Researcher: The target is the Tir chaperone protein (CesT) from Chlamydiota.

Target sequence: MTPFETLIAELSTEMELPLKPDHHQACRLNFGNDLAVQIDLSADADQVLIGSELGAITVGSYRESILKQALRVNGLSRAPRGTLAFSEKNDSLVLFQYFPLATLNGKKLWEFLQLFLEHSKIWKECLESGEVPHLEEDVEEKGSGFFGLTP

Starting minibinder: MEEIEKLVIYSEKYGGPIGLVEYDPEEDLYDVYQYDPNAGKLVFTFVLNKREAEIAVEVLKELAK

Here is the predicted structure of the unmutated complex.
Amino acid sequence: MTPFETLIAELSTEMELPLKPDHHQACRLNFGNDLAVQIDLSADADQVLIGSELGAITVGSYRESILKQALRVNGLSRAPRGTLAFSEKNDSLVLFQYFPLATLNGKKLWEFLQLFLEHSKIWKECLESGEVPHLEEDVEEKGSGFFGLTP
Amino acid sequence: MEEIEKLVIYSEKYGGPIGLVEYDPEEDLYDVYQYDPNAGKLVFTFVLNKREAEIAVEVLKELAK
């Protein structure tokens, strides 16, 4: 088995769900409330990319407000929050996060996925309600570990 | 107007580039990249029209301070 196939098999064990990569080196996980996460192997086979579509963004002032907040969130977090972006079709907000493959096992990936899902859910719910996420600024100081990251 | 053909936003606080805004003349749109500490590099985030790109530059400059 490839290292990626081994990682997905370990994740499958951790989640108690049958998982395997498809022929594109991707694995798609569906959670309730239309929340789905895709796990990809990078083209260089040295990183794992996880991603989720958070919701459609209508043209106008709301999209501009979302853009401002996404830029701020991207710029304030040093890890492991991921990066907000617009989808390839430029019609929805997405969250993605890179991990070095060599540092992962199934347990670590599952722990990171749970944090990723929490972040995704916040944005997804705000997009569904037409709100802009109201996040505390994440200064490098000790947030006591709930959203805080240590170097 | 500042000509936004390729603008790198540096931050002395973070010790390097935190953003890049680059004009694509063929699409008449702006490609935006932001630093991603997990990837260890600037990553592509947004394709924006001119108004949105101006917003992005303003926010990135604010973050760089």

Modeller: Every structure and binding outcome here comes from computation, not measurement.

Researcher: With P37V+F44S+I55V in the binder, is binding tightened or loosened?

Modeller: Neither, by prediction, so the starting design remains the parent sequence. In the binder's helix, V55 meets target E64 and K68 as isoleucine does. Loop position 37 and strand position 44 only graze the target before and after, which may explain the tolerance.

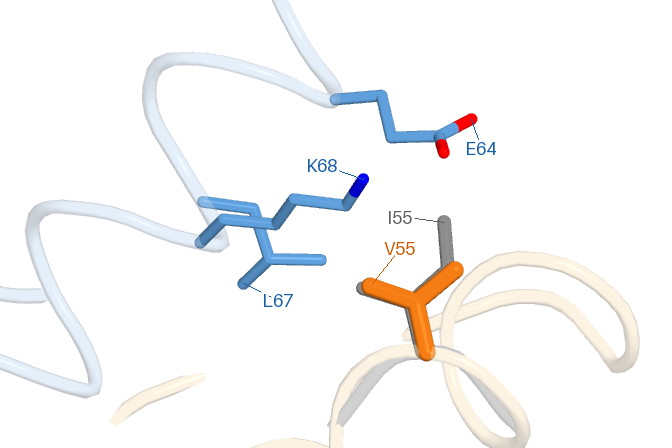
I55V beside target E64, L67 and K68, with the old side chain gray, the new one orange and target residues blue. Dashes in these pictures mark polar contacts in a single prediction; the text goes by what most predictions agree on, which may be fewer bonds.

Researcher: Is the T45V+F46M mutant a stronger binder?

Modeller: Yes, it is predicted to be stronger, and it becomes the parent sequence. Binder strand position 45 keeps its backbone hydrogen bond with target F86, and valine, with a methyl replacing threonine's hydroxyl, adds contact with target A85. Binder M46 retains target L67, L71 and F86 but gives up A70, L84 and A85. Both side chains plausibly suit this nonpolar patch, though their contributions cannot be separated.

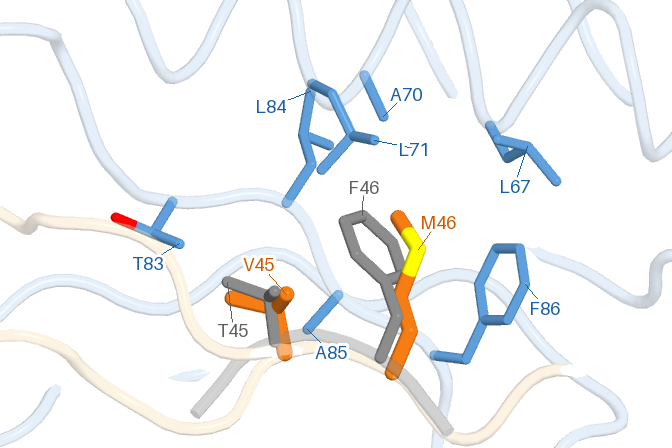
T45V+F46M with target L67, L71, A85 and F86.

Researcher: Does M46P+R51K+L63Q outperform the parent sequence at binding?

Modeller: No, it is predicted to underperform badly. Binder P46 loses target L67 and L71, and proline, lacking a backbone NH, may also disturb the strand. In the binder's helix, K51 preserves the salt bridge to target E64, while Q63 trades contact with target R72 and G75 for a hydrogen bond to the L71 backbone.

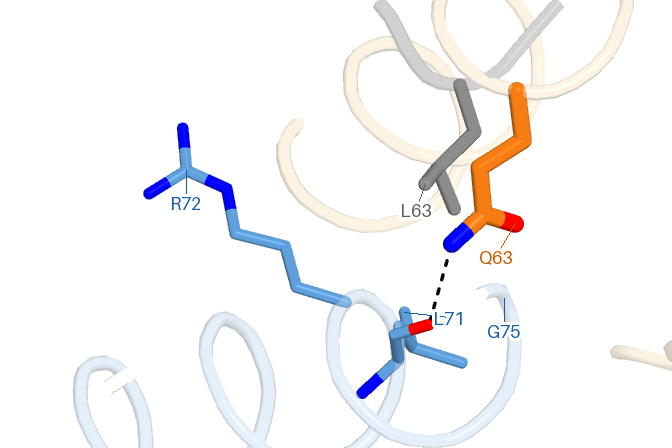
L63Q near target L71, R72 and G75.

Researcher: Does Y14I+L48W tighten or loosen binding?

Modeller: It loosens predicted binding greatly. Binder loop position 14 loses its faint contact with the target. On the strand, W48 leaves target F86 for L67 and L71, while binder E52 and I55 lose target L67. The bulky indole may be crowding its neighbours away.

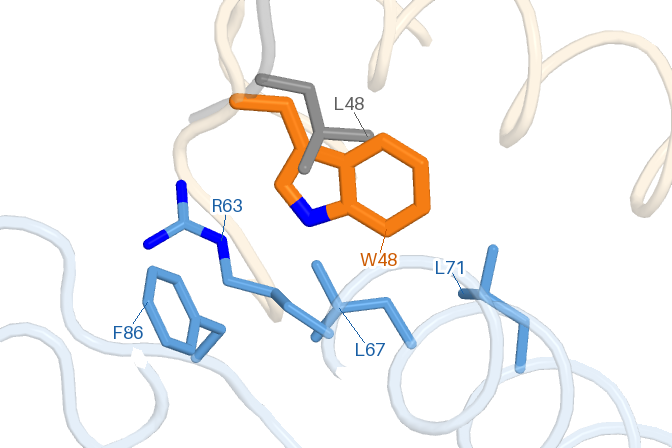
L48W among target L67, L71 and F86.

Researcher: Is Q34H+L63E a stronger binder?

Modeller: No, it is modelled as weaker. Binder strand residue Q34 lies against target L71 and N74, hydrogen bonding to N74 and the L71 backbone. Histidine still touches N74 but loses those bonds, perhaps because its ring cannot match glutamine's geometry. Binder E63 keeps target G75 and loses R72.

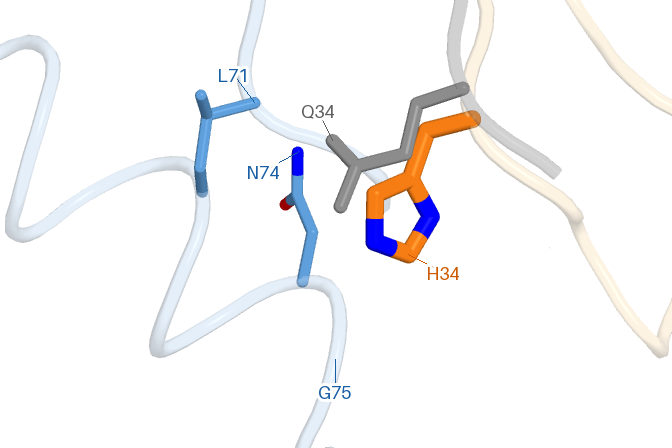
Q34H beside target L71, N74 and G75.

Researcher: Does N38R+I55V+A56F outperform the parent sequence?

Modeller: No, its computed binding is weaker. In a binder loop, R38 leaves target Y98 for Q97, F99 and F112 and hydrogen bonds to the P80 backbone. In the helix, F56 spreads over target E64, L67, K68 and L71, a surface alanine scarcely reaches, while V55 keeps only target K68. Binder M46 also loses target F86, so the new contacts may come at the expense of existing ones.

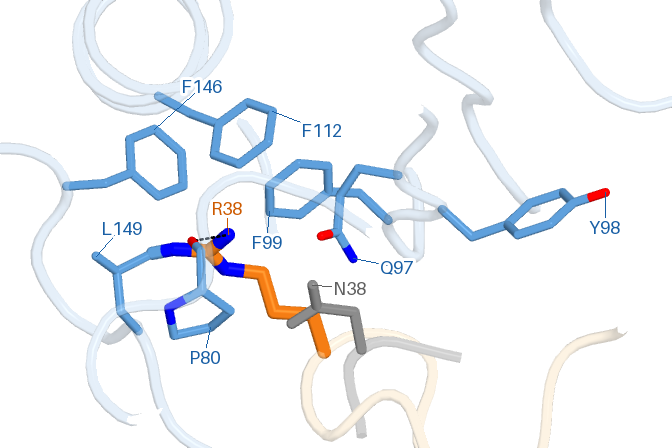
N38R with target P80, Q97, Y98, F99 and F112.

Researcher: With Y14F+M46F+L63E, is binding tightened or loosened?

Modeller: Seemingly neither in the prediction, so the parent sequence stays. Binder F46 regains target L84 and A85, E63 hydrogen bonds to the target R72 backbone, and F14 makes no lasting contact. Since L63E is tolerated here, Q34H seems the likelier cause of the loss with Q34H+L63E.

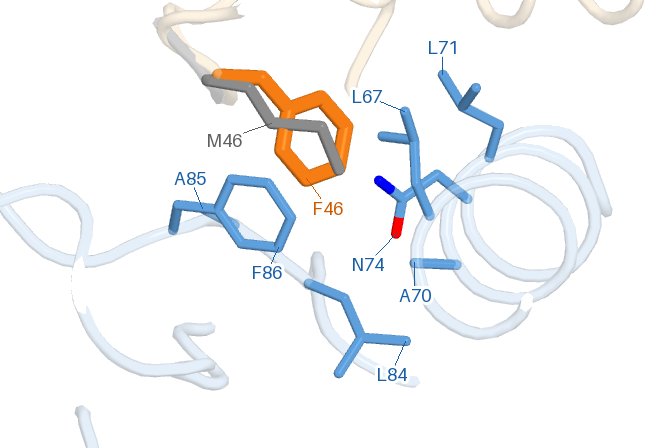
M46F against target L67, L71, L84, A85 and F86.

Researcher: Is P37M+F44M+L48F a stronger binder?

Modeller: No, it is expected to be weaker. Neither new methionine settles against the target. Binder position 48 switches from target F86 to L67, and binder I55 loses that same leucine. As with tryptophan, an aromatic ring here may compete with the binder's own helix.

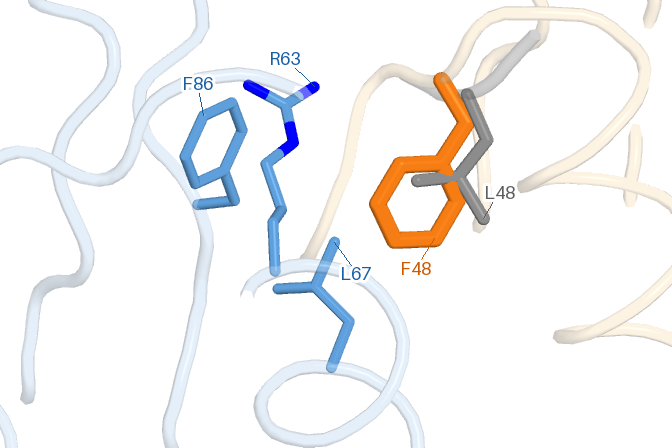
L48F near target R63, L67 and F86.

Researcher: Does M46W+I55Y+V59M outperform the parent sequence?

Modeller: No, its predicted binding falls far short. Binder W46 reaches target I57 and L93 but loses L71. Along the helix, Y55 loses target L67, and M59 exchanges target L71 for R72. The larger side chains seem to fit poorly around these target leucines.

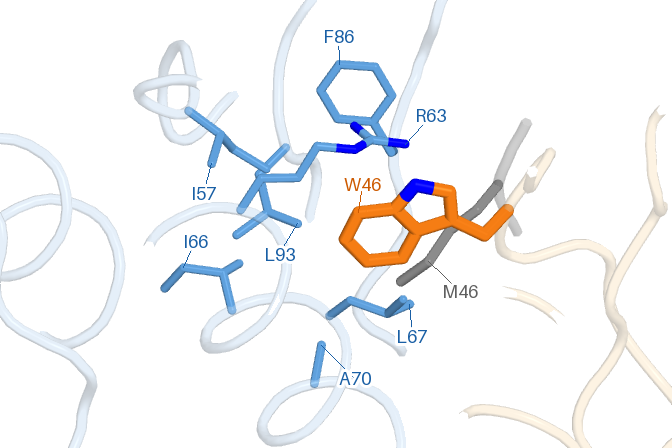
M46W among target I57, L67, F86 and L93.

Researcher: Does Y10T+N38I+V47I tighten or loosen binding?

Modeller: It tightens predicted binding and becomes the parent sequence. Binder I38 leaves target Y98 for P80, Q97 and F99, where a nonpolar side chain plausibly suits the proline and phenylalanine rings. Binder D36 moves its hydrogen bond from target T83 to Q97. On the binder's strands, position 47 keeps its backbone bond to target N90, and position 10 remains outside the interface.

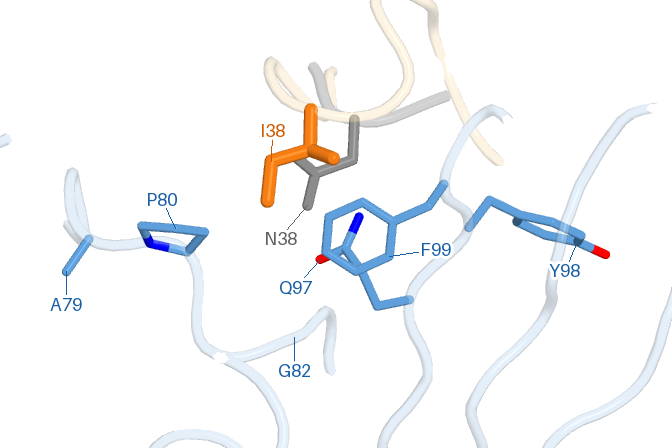
N38I beside target P80, Q97, Y98 and F99.

Researcher: Is D36P+M46L+L63I a stronger binder?

Modeller: No, it is computed to be weaker. Binder P36 rests on target T83 but cannot supply aspartate's hydrogen bond to target Q97. Binder L46 gains target A85 and loses L67, while I63 keeps target L76 without R72 or G75. Any of these losses could contribute.

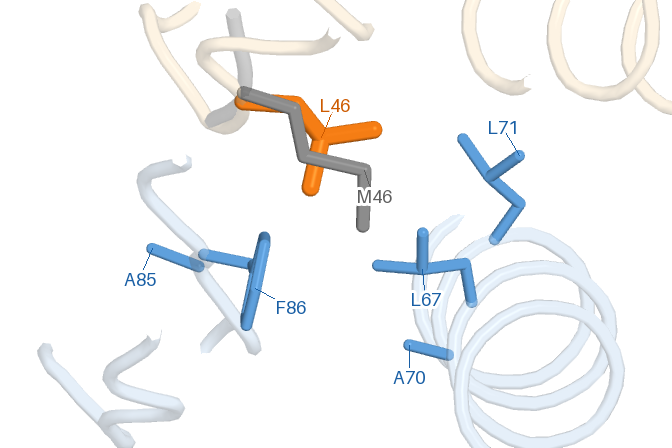
M46L with target L67, L71, A85 and F86.

Researcher: Does M1D+A39L+I55L outperform the parent sequence?

Modeller: Yes, it is predicted to bind better, and it is the new parent sequence. Binder A39 only brushes the target, whereas leucine extends from the loop onto target Y98 and P100, probably burying nonpolar surface. Binder L55 keeps target E64 and K68 but loses L67, and D1 has no stable contact. Elsewhere, binder E27 gains a salt bridge with target K89 and binder L29 meets target E88, so the benefit may be distributed.

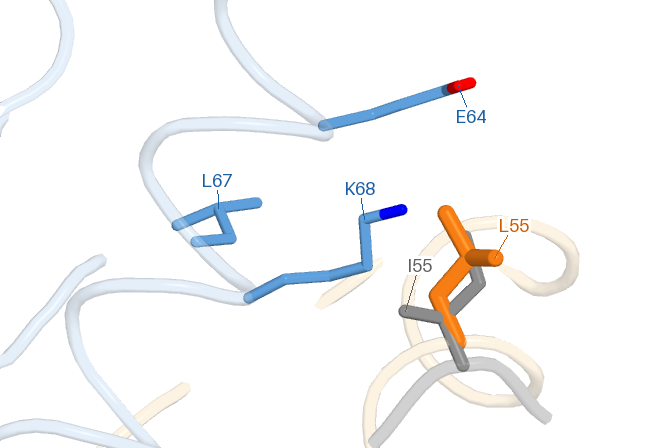
I55L near target E64, L67 and K68.

Researcher: With Q34W+I47K, is binding tightened or loosened?

Modeller: Loosened, according to the prediction. Binder W34 still touches target L71 and N74, but without glutamine's hydrogen bonds. In the parent sequence, binder I47 now pairs its backbone with target F86 and E88 and lies against S87 and K89; lysine merely contacts E88. The salt bridge from binder E27 also disappears.

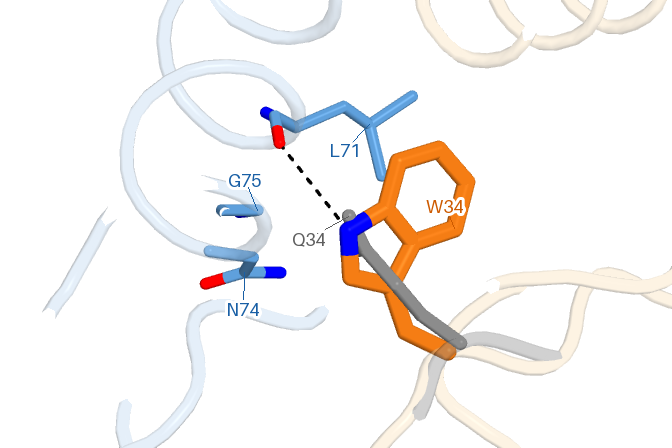
Q34W beside target L71, N74 and G75.

Researcher: Is E27D+Q34I+I38D a stronger binder?

Modeller: No, it is predicted to be much weaker. The shorter binder loop residue D27 no longer reaches target K89. Binder I34 contacts target N74 and T83, but its side chain cannot hydrogen bond. Binder D38 loses target P80 and only skims Q97 and F99, consistent with a charge being costly to bury there.

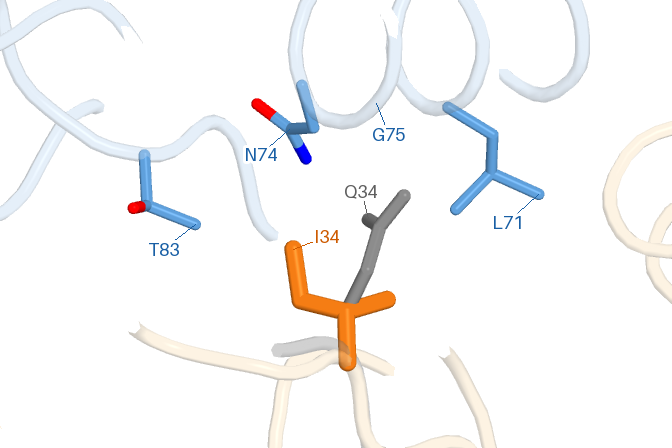
Q34I with target L71, N74 and T83.

Researcher: Does M46Y+I47T+L55M outperform the parent sequence?

Modeller: No, its modelled binding is far poorer. Binder Y46 contacts the same target residues as phenylalanine in the M46F mutant, but its hydroxyl may be unwelcome in that nonpolar patch. Binder T47 loses the backbone pairing with target F86 and E88, and M55 trades target E64 for L67 and L71. The salt bridge to target K89 goes too.

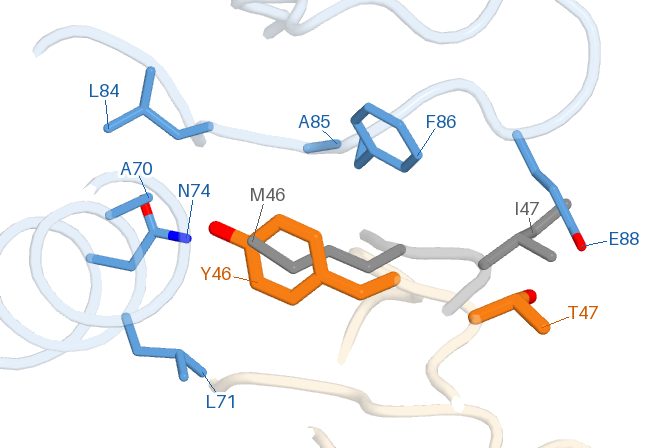
M46Y+I47T near target L71, L84, A85, F86 and E88.

Researcher: Does L48M+L55A+A56F tighten or loosen binding?

Modeller: It loosens computed binding sharply. Binder A55 loses target E64 and K68, presumably being too short. Binder M48 moves from target L67 to L71, which binder F56 also presses against, and the salt bridge to target K89 is lost. Bulk at position 56 apparently fails to compensate.

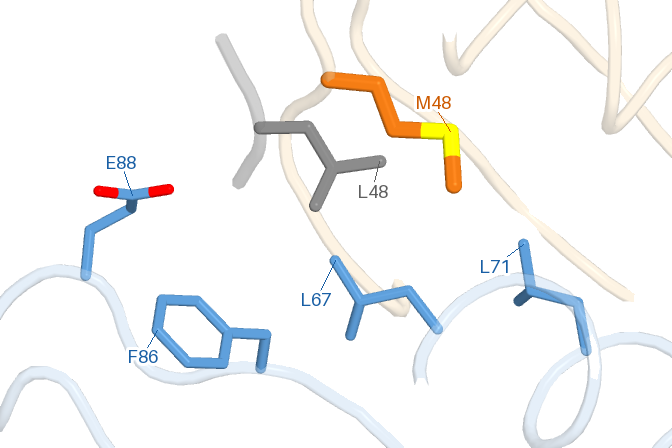
L48M among target L67, L71, F86 and E88.

Researcher: Is Q34E+D36N+V45T a stronger binder?

Modeller: No, it is predicted to be weaker, despite the similar shapes. Binder E34 keeps the hydrogen bond to target N74 but lacks the amide NH that can donate to the L71 backbone. Binder N36 loses the bond to target Q97, while T45 preserves contact with target F86 and F96. That suggests the lost hydrogen bonds matter.

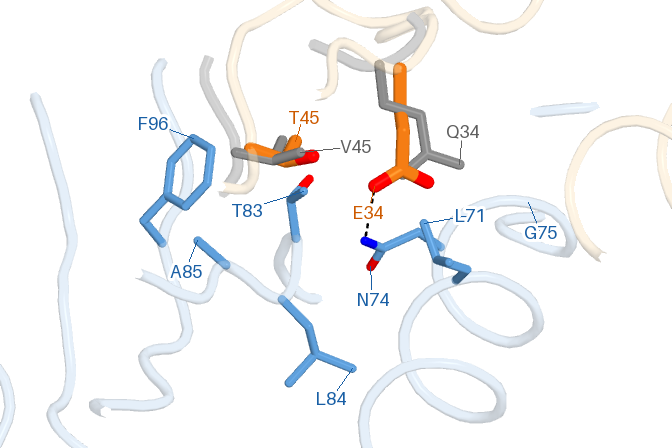
Q34E+V45T with target L71, N74, A85 and F96.

Researcher: Which design comes out best overall?

Modeller: The one carrying M1D+Y10T+N38I+A39L+T45V+F46M+V47I+I55L. It is predicted to bind far better than the starting design, with a confidently modelled interface.

Final sequence: DEEIEKLVITSEKYGGPIGLVEYDPEEDLYDVYQYDPILGKLVFVMILNKREAELAVEVLKELAK

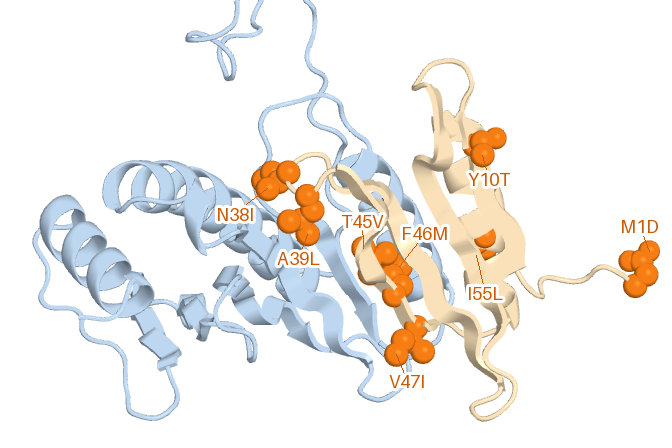
The final complex, with the target pale blue, the binder pale orange and side chains that differ from the start as orange spheres.

Researcher: What does this target want from a binder?

Modeller: The predictions favor a binder strand whose positions 45 and 47 pair with the backbone of target F86 and E88, using nonpolar, branched valine and isoleucine. Methionine or phenylalanine at binder 46 covers target L67, L71 and F86, with leucine at 48 alongside. The binder's helix adds medium-sized aliphatic side chains at 55 and 59 around target K68, while binder R51 and E52 form salt bridges with target E64 and R63.

Around that core, they favor nonpolar binder residues at 38 and 39 against target P80, Y98, F99 and P100. The preferred polar links run from binder Q34 to target L71 and N74, from binder D36 to target Q97, and from binder E27 to target K89.

Because the mutations come in groups, individual preferences are inferences. With that limit, the predictions argue against replacing binder Q34 or D36, and against charge at 38, proline, tryptophan or tyrosine at 46, aromatic rings at 48 or 56, and alanine at 55.